Mutations in a nanobody designed against ribosomal protein uS15

Target, bacterial small ribosomal subunit protein uS15: MELDPVVTDSRKQQTIKEFQTKEGDSGSVEVQVALLTGRINQITEHLRTHPKDKHSQHGLLRLVGQRRRLLRYLGQEDVGRYRSLITRLGLRR

Starting nanobody: QVQLQESGGGLVQAGGSLRLSCAASGNLSNTVLMGWYRQAPGKEREFVAGILPGGNTNYADSVKGRFTISRDNAKNTVYLQMNSLKPEDTAVYYCAVGKLPPSRGGRLSVYWGQGTQVTVSS

In silico complex, binder last:
């Protein structure tokens, strides 16, 4: 069995299903934050073994900023959804 | 627990310079990124500059050649030297520190400062 983009897409679809607020909702803040968190964790583990990888660091820095923006937006719109999302993802603030 | 204190913001004319400082205290073990972000009114918070513990730096394209990030390990302080400032650099600037968990299997912990205002007038 070849490993290819299909495996990556399956993880994205699973995250979408888990965090969607309704069927077909792939663009909600919860879904976006969950997808960003997965990518952040993936790059974080990569940097453990490649601590000098400048491109991965750049990507990590950008994703951290994007996630922070979305979380602040959600907290302003709906504190309950924000707190639920933070708990589900094991995040602070 | 990491605490971050930004300073050095203020009002400056276009073409001018400012130097921001971010003093970090607390447990800084396993720090993997330190950097600056900014947020202008009505805009998204964006990455500005970052520095790895080993000294490698990264910059957003919009600030390359004008901004320089550096750190003083003895003081646990990160600096952002901002030259040739433009009105579009007006924003609240935030310091951030990211820590890896010990060994493996954990998630990145990100700590943020309170922000310092930079205003560039024409």
């Amino acid at each position: 069995m070849e490993l290819d983009p299909v495996v990556t897409d399956s993880r994205k679809q699973q995250t979408i299903k888990e965090f969607q607020t309704k069927e077909g909702d792939s663009g909600s803040v919860e879904v976006q934050v969950a997808l960003l968190t997965g990518r952040i964790n993936q790059i974080t583990e990569h940097l453990r073994t490649h601590p000098k990888d400048k491109h991965s660091q750049h990507g990590l820095l950008r994703l951290v900023g994007q996630r922070r923006r979305l979380l602040r937006y959600l907290g302003q719109e709906d504190v309950g959804r924000y707190r639920s999302l933070i708990t589900r993802l094991g995040l602070r603030r | 627990q990491v605490q971050l204190q930004e300073s050095g913001g203020g009002l400056v004319q276009a073409g001018g310079s400012l130097r921001l400082s971010c003093a970090a205290s607390g447990n800084l073990s396993n720090t993997v990124l330190m950097g600056w972000y900014r947020q202008a009114p009505g805009k998204e918070r964006e990455f500005v500059a970052g520095i790895l513990p080993g000294g490698n730096t990264n910059y957003a394209d919009s600030v390359k050649g004008r901004f320089t990030i550096s750190r003083d390990n003895a003081k646990n302080t990160v600096y952002l030297q901002m030259n040739s400032l433009k009105p579009e650099d007006t924003a609240v600037y935030y310091c951030a520190v990211g820590k890896l968990p010990p060994s493996r299997g954990g998630r990145l912990s990100v700590y943020w400062g309170q922000g310092t205002q930079v205003t560039v007038s024409s």

The site is largely helical, with target Leu60, Leu61 and Val64 forming a hydrophobic patch among polar and basic residues. Nanobody Leu33 in CDR1, Tyr37 and Phe47 in the framework, and Leu108 and Val110 in CDR3 cover this patch. Numbering is sequential along each chain, with no antibody scheme applied.

All structures and binding outcomes here are predictions, with no measured affinities behind them. Each design mutates the best nanobody so far, called the reference, and is compared with it.

Design 1. CDR3 receives glutamate in place of Pro101, which grazes target Arg48, and leucine in place of Arg107, which lies lightly against target Asn41, Leu89 and Gly90. Computed binding goes down, and no reliable pose emerges. Losing the proline's rigidity or the arginine's polar tip could be responsible, but the effects cannot be separated.

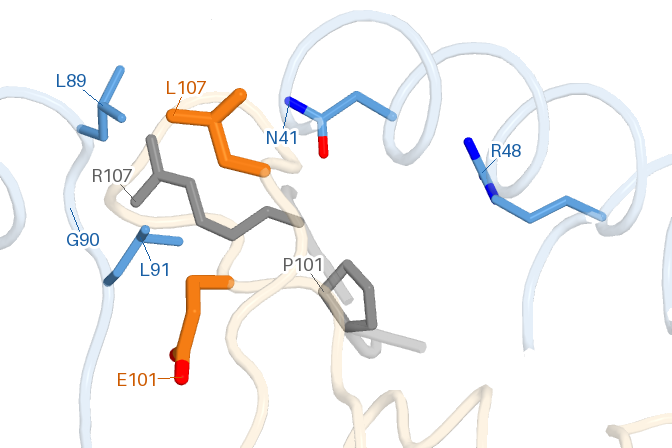
Glutamate in place of Pro101 and leucine in place of Arg107 near target Asn41, Arg48 and Leu89, with old side chains gray, new ones orange and target residues blue. The close-ups each come from a single predicted structure, whose polar contacts are dashed; some don't hold up in repeat predictions, and the text doesn't count them.

Design 2. Leucine goes in place of Pro102, a CDR3 residue in marginal contact with target Arg48. Predicted affinity is essentially unchanged, and the starting nanobody remains the reference. The pose is uncertain, so no contacts can be assigned to the leucine.

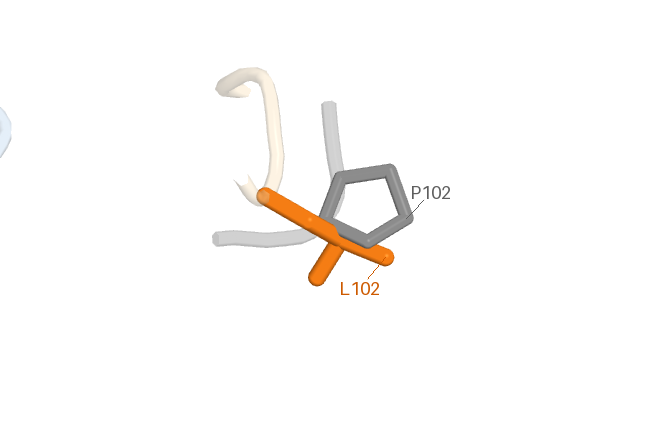
Leucine in place of Pro102, with no target residue near enough to be drawn.

Design 3. This design has tyrosine in place of Asn58, which meets target His58 from CDR2, and isoleucine in place of Leu100, which rests on target Thr44 and Arg48 from CDR3. Predicted affinity increases greatly, and both mutations are carried forward. Tyr58 spreads over target Lys54, Gln57, His58 and Leu61 and hydrogen-bonds to Gln57, while Ile100 keeps only Thr44. Nanobody Leu52 now reaches target Leu61, Asn56 bonds to target Gln57, and the Pro102 backbone bonds to target Arg48, although Phe47 loses target Arg62. A broad ring with a polar tip plausibly suits this mixed surface, but neither mutation is isolated here.

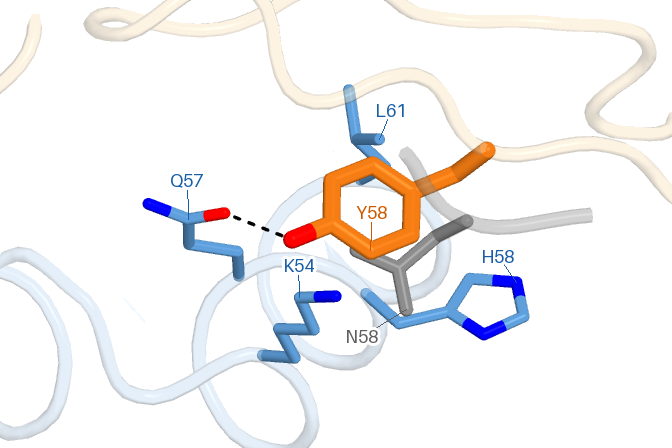
Tyrosine in place of Asn58, with target Lys54, Gln57, His58 and Leu61.

Design 4. The mutation is threonine in place of Ile100, which lies against target Thr44. Computed binding goes up, making this the reference. Thr100 only brushes target Thr44 and Arg48, and the Pro102 hydrogen bond disappears, but the Leu108 backbone gains one to target Asn41. A smaller, polar side chain may let CDR3 settle more favorably along this polar edge.

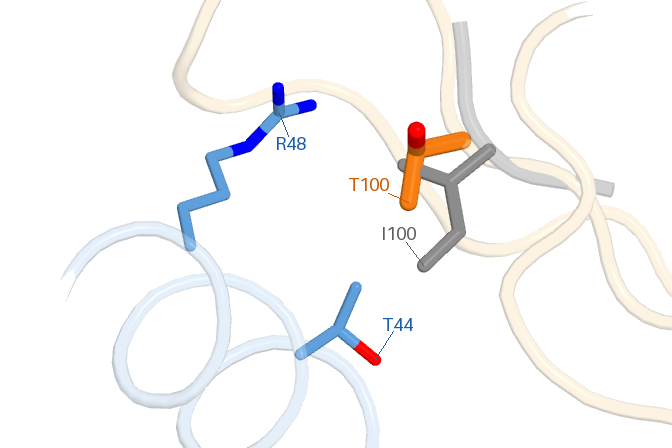
Threonine in place of Ile100, with target Thr44 and Arg48.

Design 5. Arginine stands in place of Tyr58, removing the ring that covers target Lys54, Gln57, His58 and Leu61. The mutation is predicted to impair binding severely, and the model finds no dependable pose. Arginine probably replaces the ring's packing poorly, and it would bring positive charge near target Lys54.

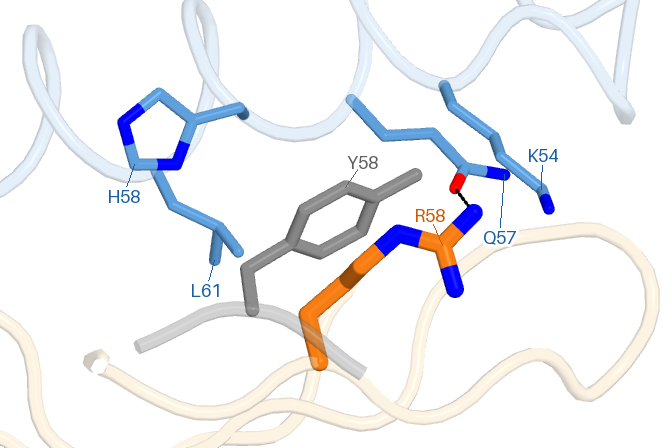
Arginine in place of Tyr58, with target Lys54, Gln57, His58 and Leu61.

Design 6. Asparagine in place of Tyr58, the hydrogen-bond partner of target Gln57, is paired with lysine in place of Gly98, a CDR3 residue with no consistent target contact. Computed binding goes down sharply, and the placement is uncertain. Returning to asparagine likely gives up the ring's packing, though the lysine could also disturb CDR3.

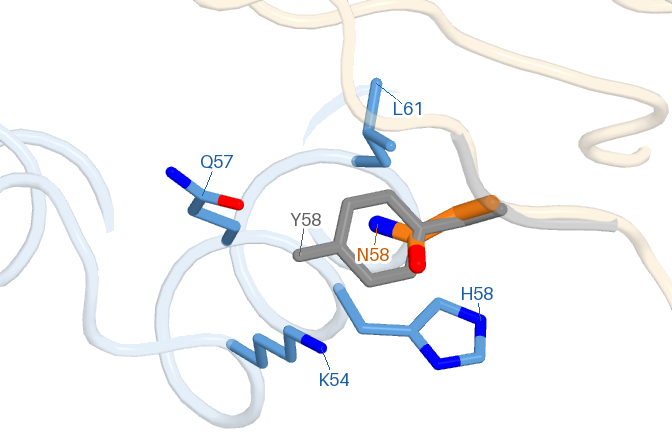
Asparagine in place of Tyr58, overlaid on the reference pose with target Lys54, Gln57, His58 and Leu61.

Design 7. The nanobody takes arginine in place of Leu33, which sits on target Leu60 and Leu61, and isoleucine in place of Tyr58, which spans the surface around target Gln57. Predicted affinity decreases greatly, with no well-defined pose. A charge against the hydrophobic patch and the loss of the ring are both plausible causes.

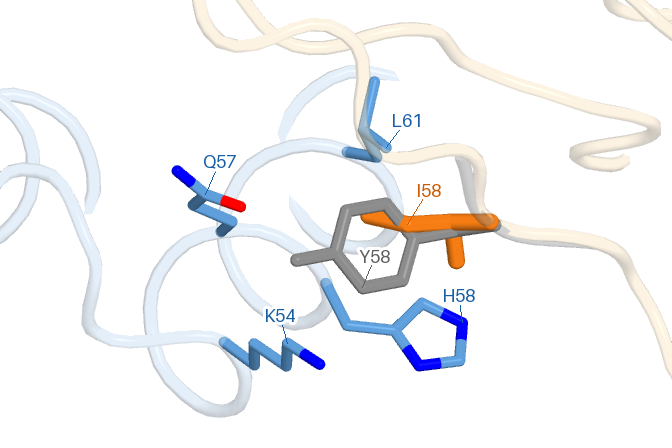
Isoleucine in place of Tyr58, overlaid on the reference pose with target Lys54, Gln57, His58 and Leu61.

Design 8. Glycine goes in place of Ser109, a CDR3 residue that just reaches target Arg92. Computed binding goes down steeply, and the pose becomes unreliable. So light a contact does not explain the loss; glycine may make the loop too flexible.

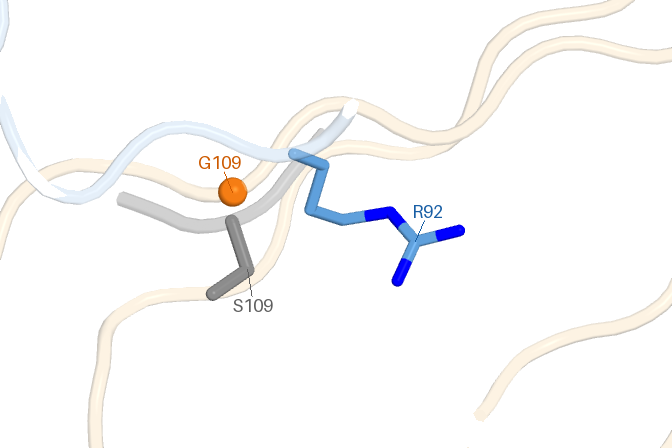
Glycine in place of Ser109, overlaid on the reference pose with target Arg92.

Design 9. CDR2 carries phenylalanine in place of Gly50, which lies in faint contact with target Leu61. This is predicted to impair binding greatly, and no trustworthy pose results. There is probably too little room for a ring where target Leu61 nestles among the neighboring nanobody side chains.

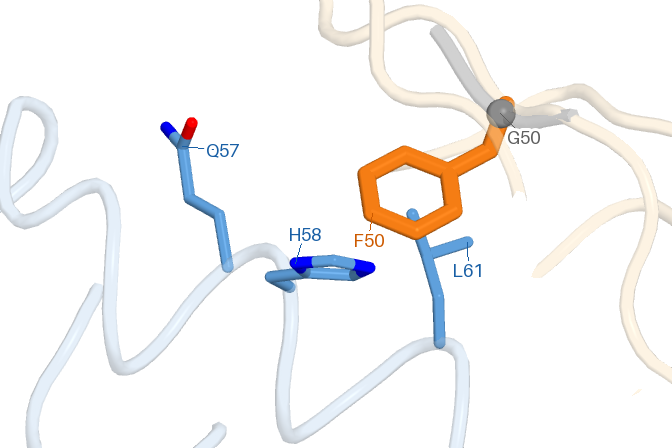
Phenylalanine in place of Gly50, overlaid on the reference pose with target Gln57, His58 and Leu61.

Design 10. Valine is put in place of Tyr58, whose contacts run from target Lys54 to Leu61. Predicted affinity decreases. Val58 retains target Gln57, His58 and Leu61 but lacks the Lys54 contact and the hydrogen bond. Nanobody Leu33 loses target Leu60, Asn56 trades target Gln57 for the backbone of target Pro51, and the Leu108 backbone gains a bond to target Arg67. Valine appears to supply some of the packing without tyrosine's reach or hydroxyl.

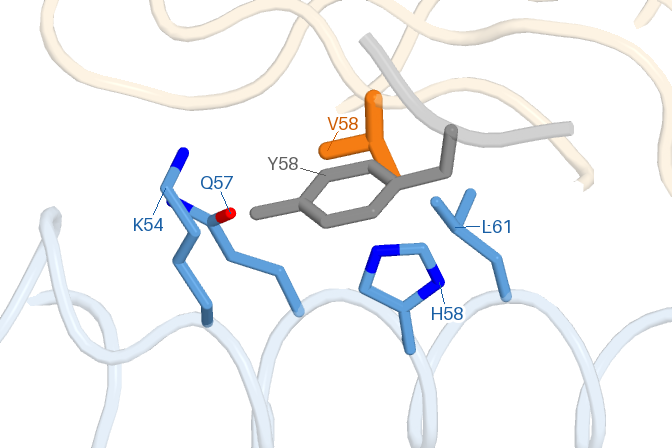
Valine in place of Tyr58, with target Lys54, Gln57, His58 and Leu61.

Design 11. The mutations are valine in place of Gly50, beside target Leu61, and tryptophan in place of Tyr111, which leans on target Arg92 from CDR3. Computed binding goes down by a wide margin, leaving the pose unresolved. Crowding at position 50 would agree with design 9, but the tryptophan may contribute.

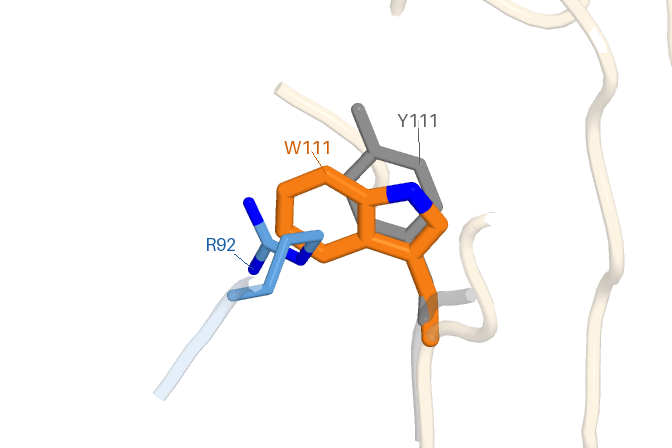
Tryptophan in place of Tyr111, overlaid on the reference pose with target Arg92.

Design 12. Asparagine goes in place of Leu52, which contacts target Gln57 and Leu61, and valine in place of Leu108, which contacts target Ile40 and bonds through its backbone to target Asn41. A large decrease in predicted affinity follows, with no reliable pose. Both mutations remove nonpolar surface, so either might loosen the packing.

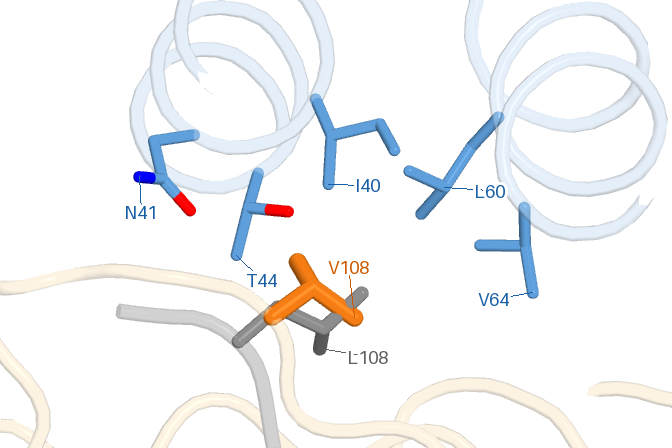
Valine in place of Leu108, overlaid on the reference pose with target Ile40, Asn41, Thr44, Leu60 and Val64.

Design 13. This design combines isoleucine in place of Leu33, on target Leu60 and Leu61, with tyrosine in place of Gly105, whose backbone hydrogen-bonds to target Glu45 from CDR3. The pair is predicted to impair binding strongly, and the pose is in doubt. Isoleucine's different branching may fit the patch poorly, or the loop may need a backbone shape that favors glycine.

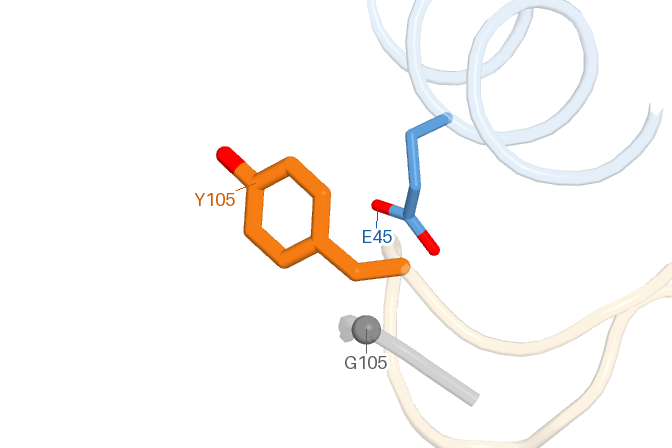
Tyrosine in place of Gly105, overlaid on the reference pose with target Glu45.

Design 14. CDR3 has serine in place of Arg107, which hydrogen-bonds to the backbone of target Leu89, and threonine in place of Leu108, which rests on target Ile40. Computed binding goes down heavily, and the model cannot place the nanobody with confidence. The shorter side chains may reach neither partner, though their separate costs are unknown.

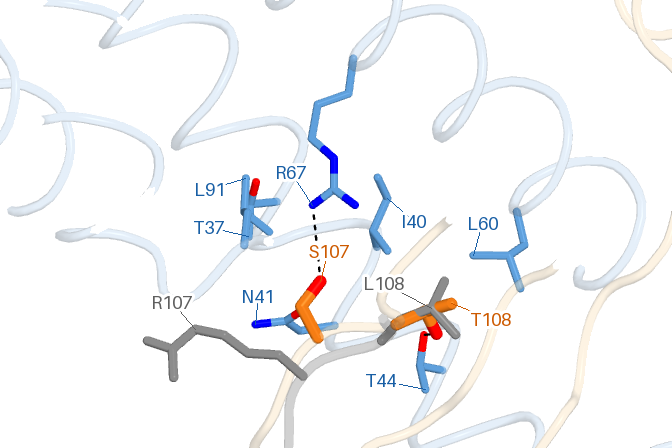
Serine in place of Arg107 and threonine in place of Leu108, with target Ile40, Asn41, Thr44 and Leu60.

Design 15. Glutamine stands in place of Ser109, at the fringe of target Arg92. Predicted affinity holds about level, so the reference stays. Gln109 hydrogen-bonds to the backbone of target Gly90 without evident benefit. Together with design 8, this suggests that avoiding glycine here matters more than making a particular contact.

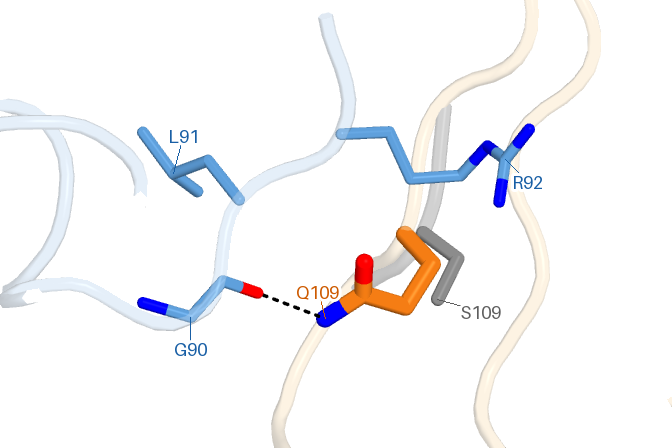
Glutamine in place of Ser109, with target Gly90, Leu91 and Arg92.

Design 16. CDR2 receives phenylalanine in place of Leu52, which lies against target Gln57 and Leu61. The mutation is predicted to improve binding and joins the reference. Phe52 keeps the same partners, while the Gly105 backbone loses its bond to target Glu45. The contacts alone do not explain the gain, but the larger ring may cover target Leu61 more fully.

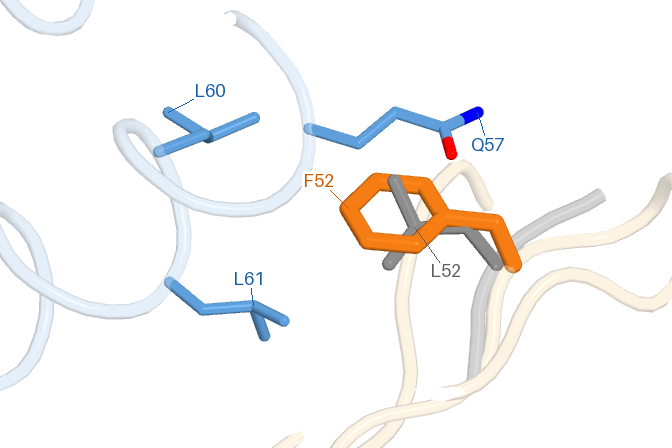
Phenylalanine in place of Leu52, with target Gln57, Leu60 and Leu61.

Design 17. Asparagine goes in place of Phe52, the ring over target Gln57 and Leu61. Predicted affinity decreases greatly. Asn52 keeps Gln57 but loses Leu61. The hydrogen bonds from nanobody Asn56 and Leu108 also disappear, as does the Tyr111 contact with target Arg92. New contacts from nanobody Val32, Asn56 and Thr100 do not compensate. Position 52 appears to need hydrophobic bulk, which also fits design 12.

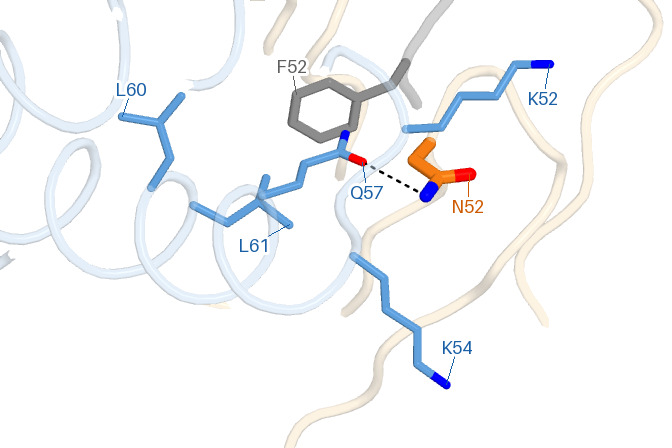
Asparagine in place of Phe52, with target Lys54, Gln57, Leu60 and Leu61.

Design 16 is the best overall, carrying Phe52, Tyr58 and Thr100. Its predicted affinity is far above that of the starting nanobody, and its interface is modelled with confidence.

Final nanobody: QVQLQESGGGLVQAGGSLRLSCAASGNLSNTVLMGWYRQAPGKEREFVAGIFPGGNTYYADSVKGRFTISRDNAKNTVYLQMNSLKPEDTAVYYCAVGKTPPSRGGRLSVYWGQGTQVTVSS

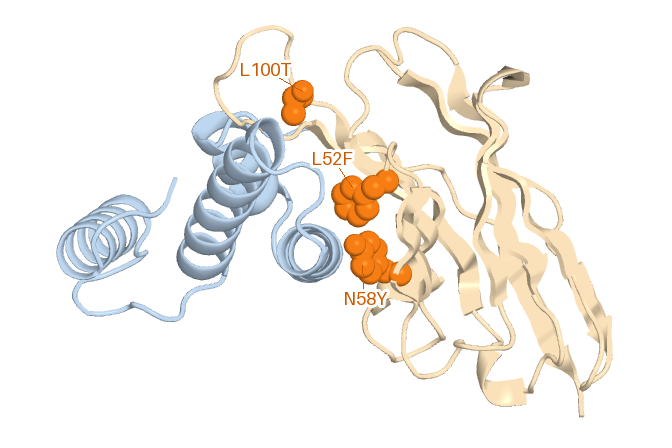
The final complex, with the target pale blue, the nanobody pale orange and the side chains that differ from the start as orange spheres.

The predictions favor a binder that encloses target Leu61 with hydrophobic side chains while hydrogen-bonding to target Gln57. Aromatic residues in CDR2 do this best among those tried: phenylalanine at 52 and tyrosine at 58, supported by Asn56, Leu33, Tyr37 and Phe47. In CDR3, the favored arrangement has a small polar residue at 100, Leu108 against target Ile40, Thr44 and Leu60, Val110 on target Val64, and Tyr111 on target Arg92. Framework Trp112 lies on target Val64 and Arg68, and Glu44 forms a salt bridge with target Arg69, although neither is varied here.

The predictions disfavor arginine or valine at 58, asparagine at 52, bulk at 50 and glycine at 109. They also lean toward keeping Leu33, Gly105, Arg107 and Leu108, with less certainty because these change only in paired mutations.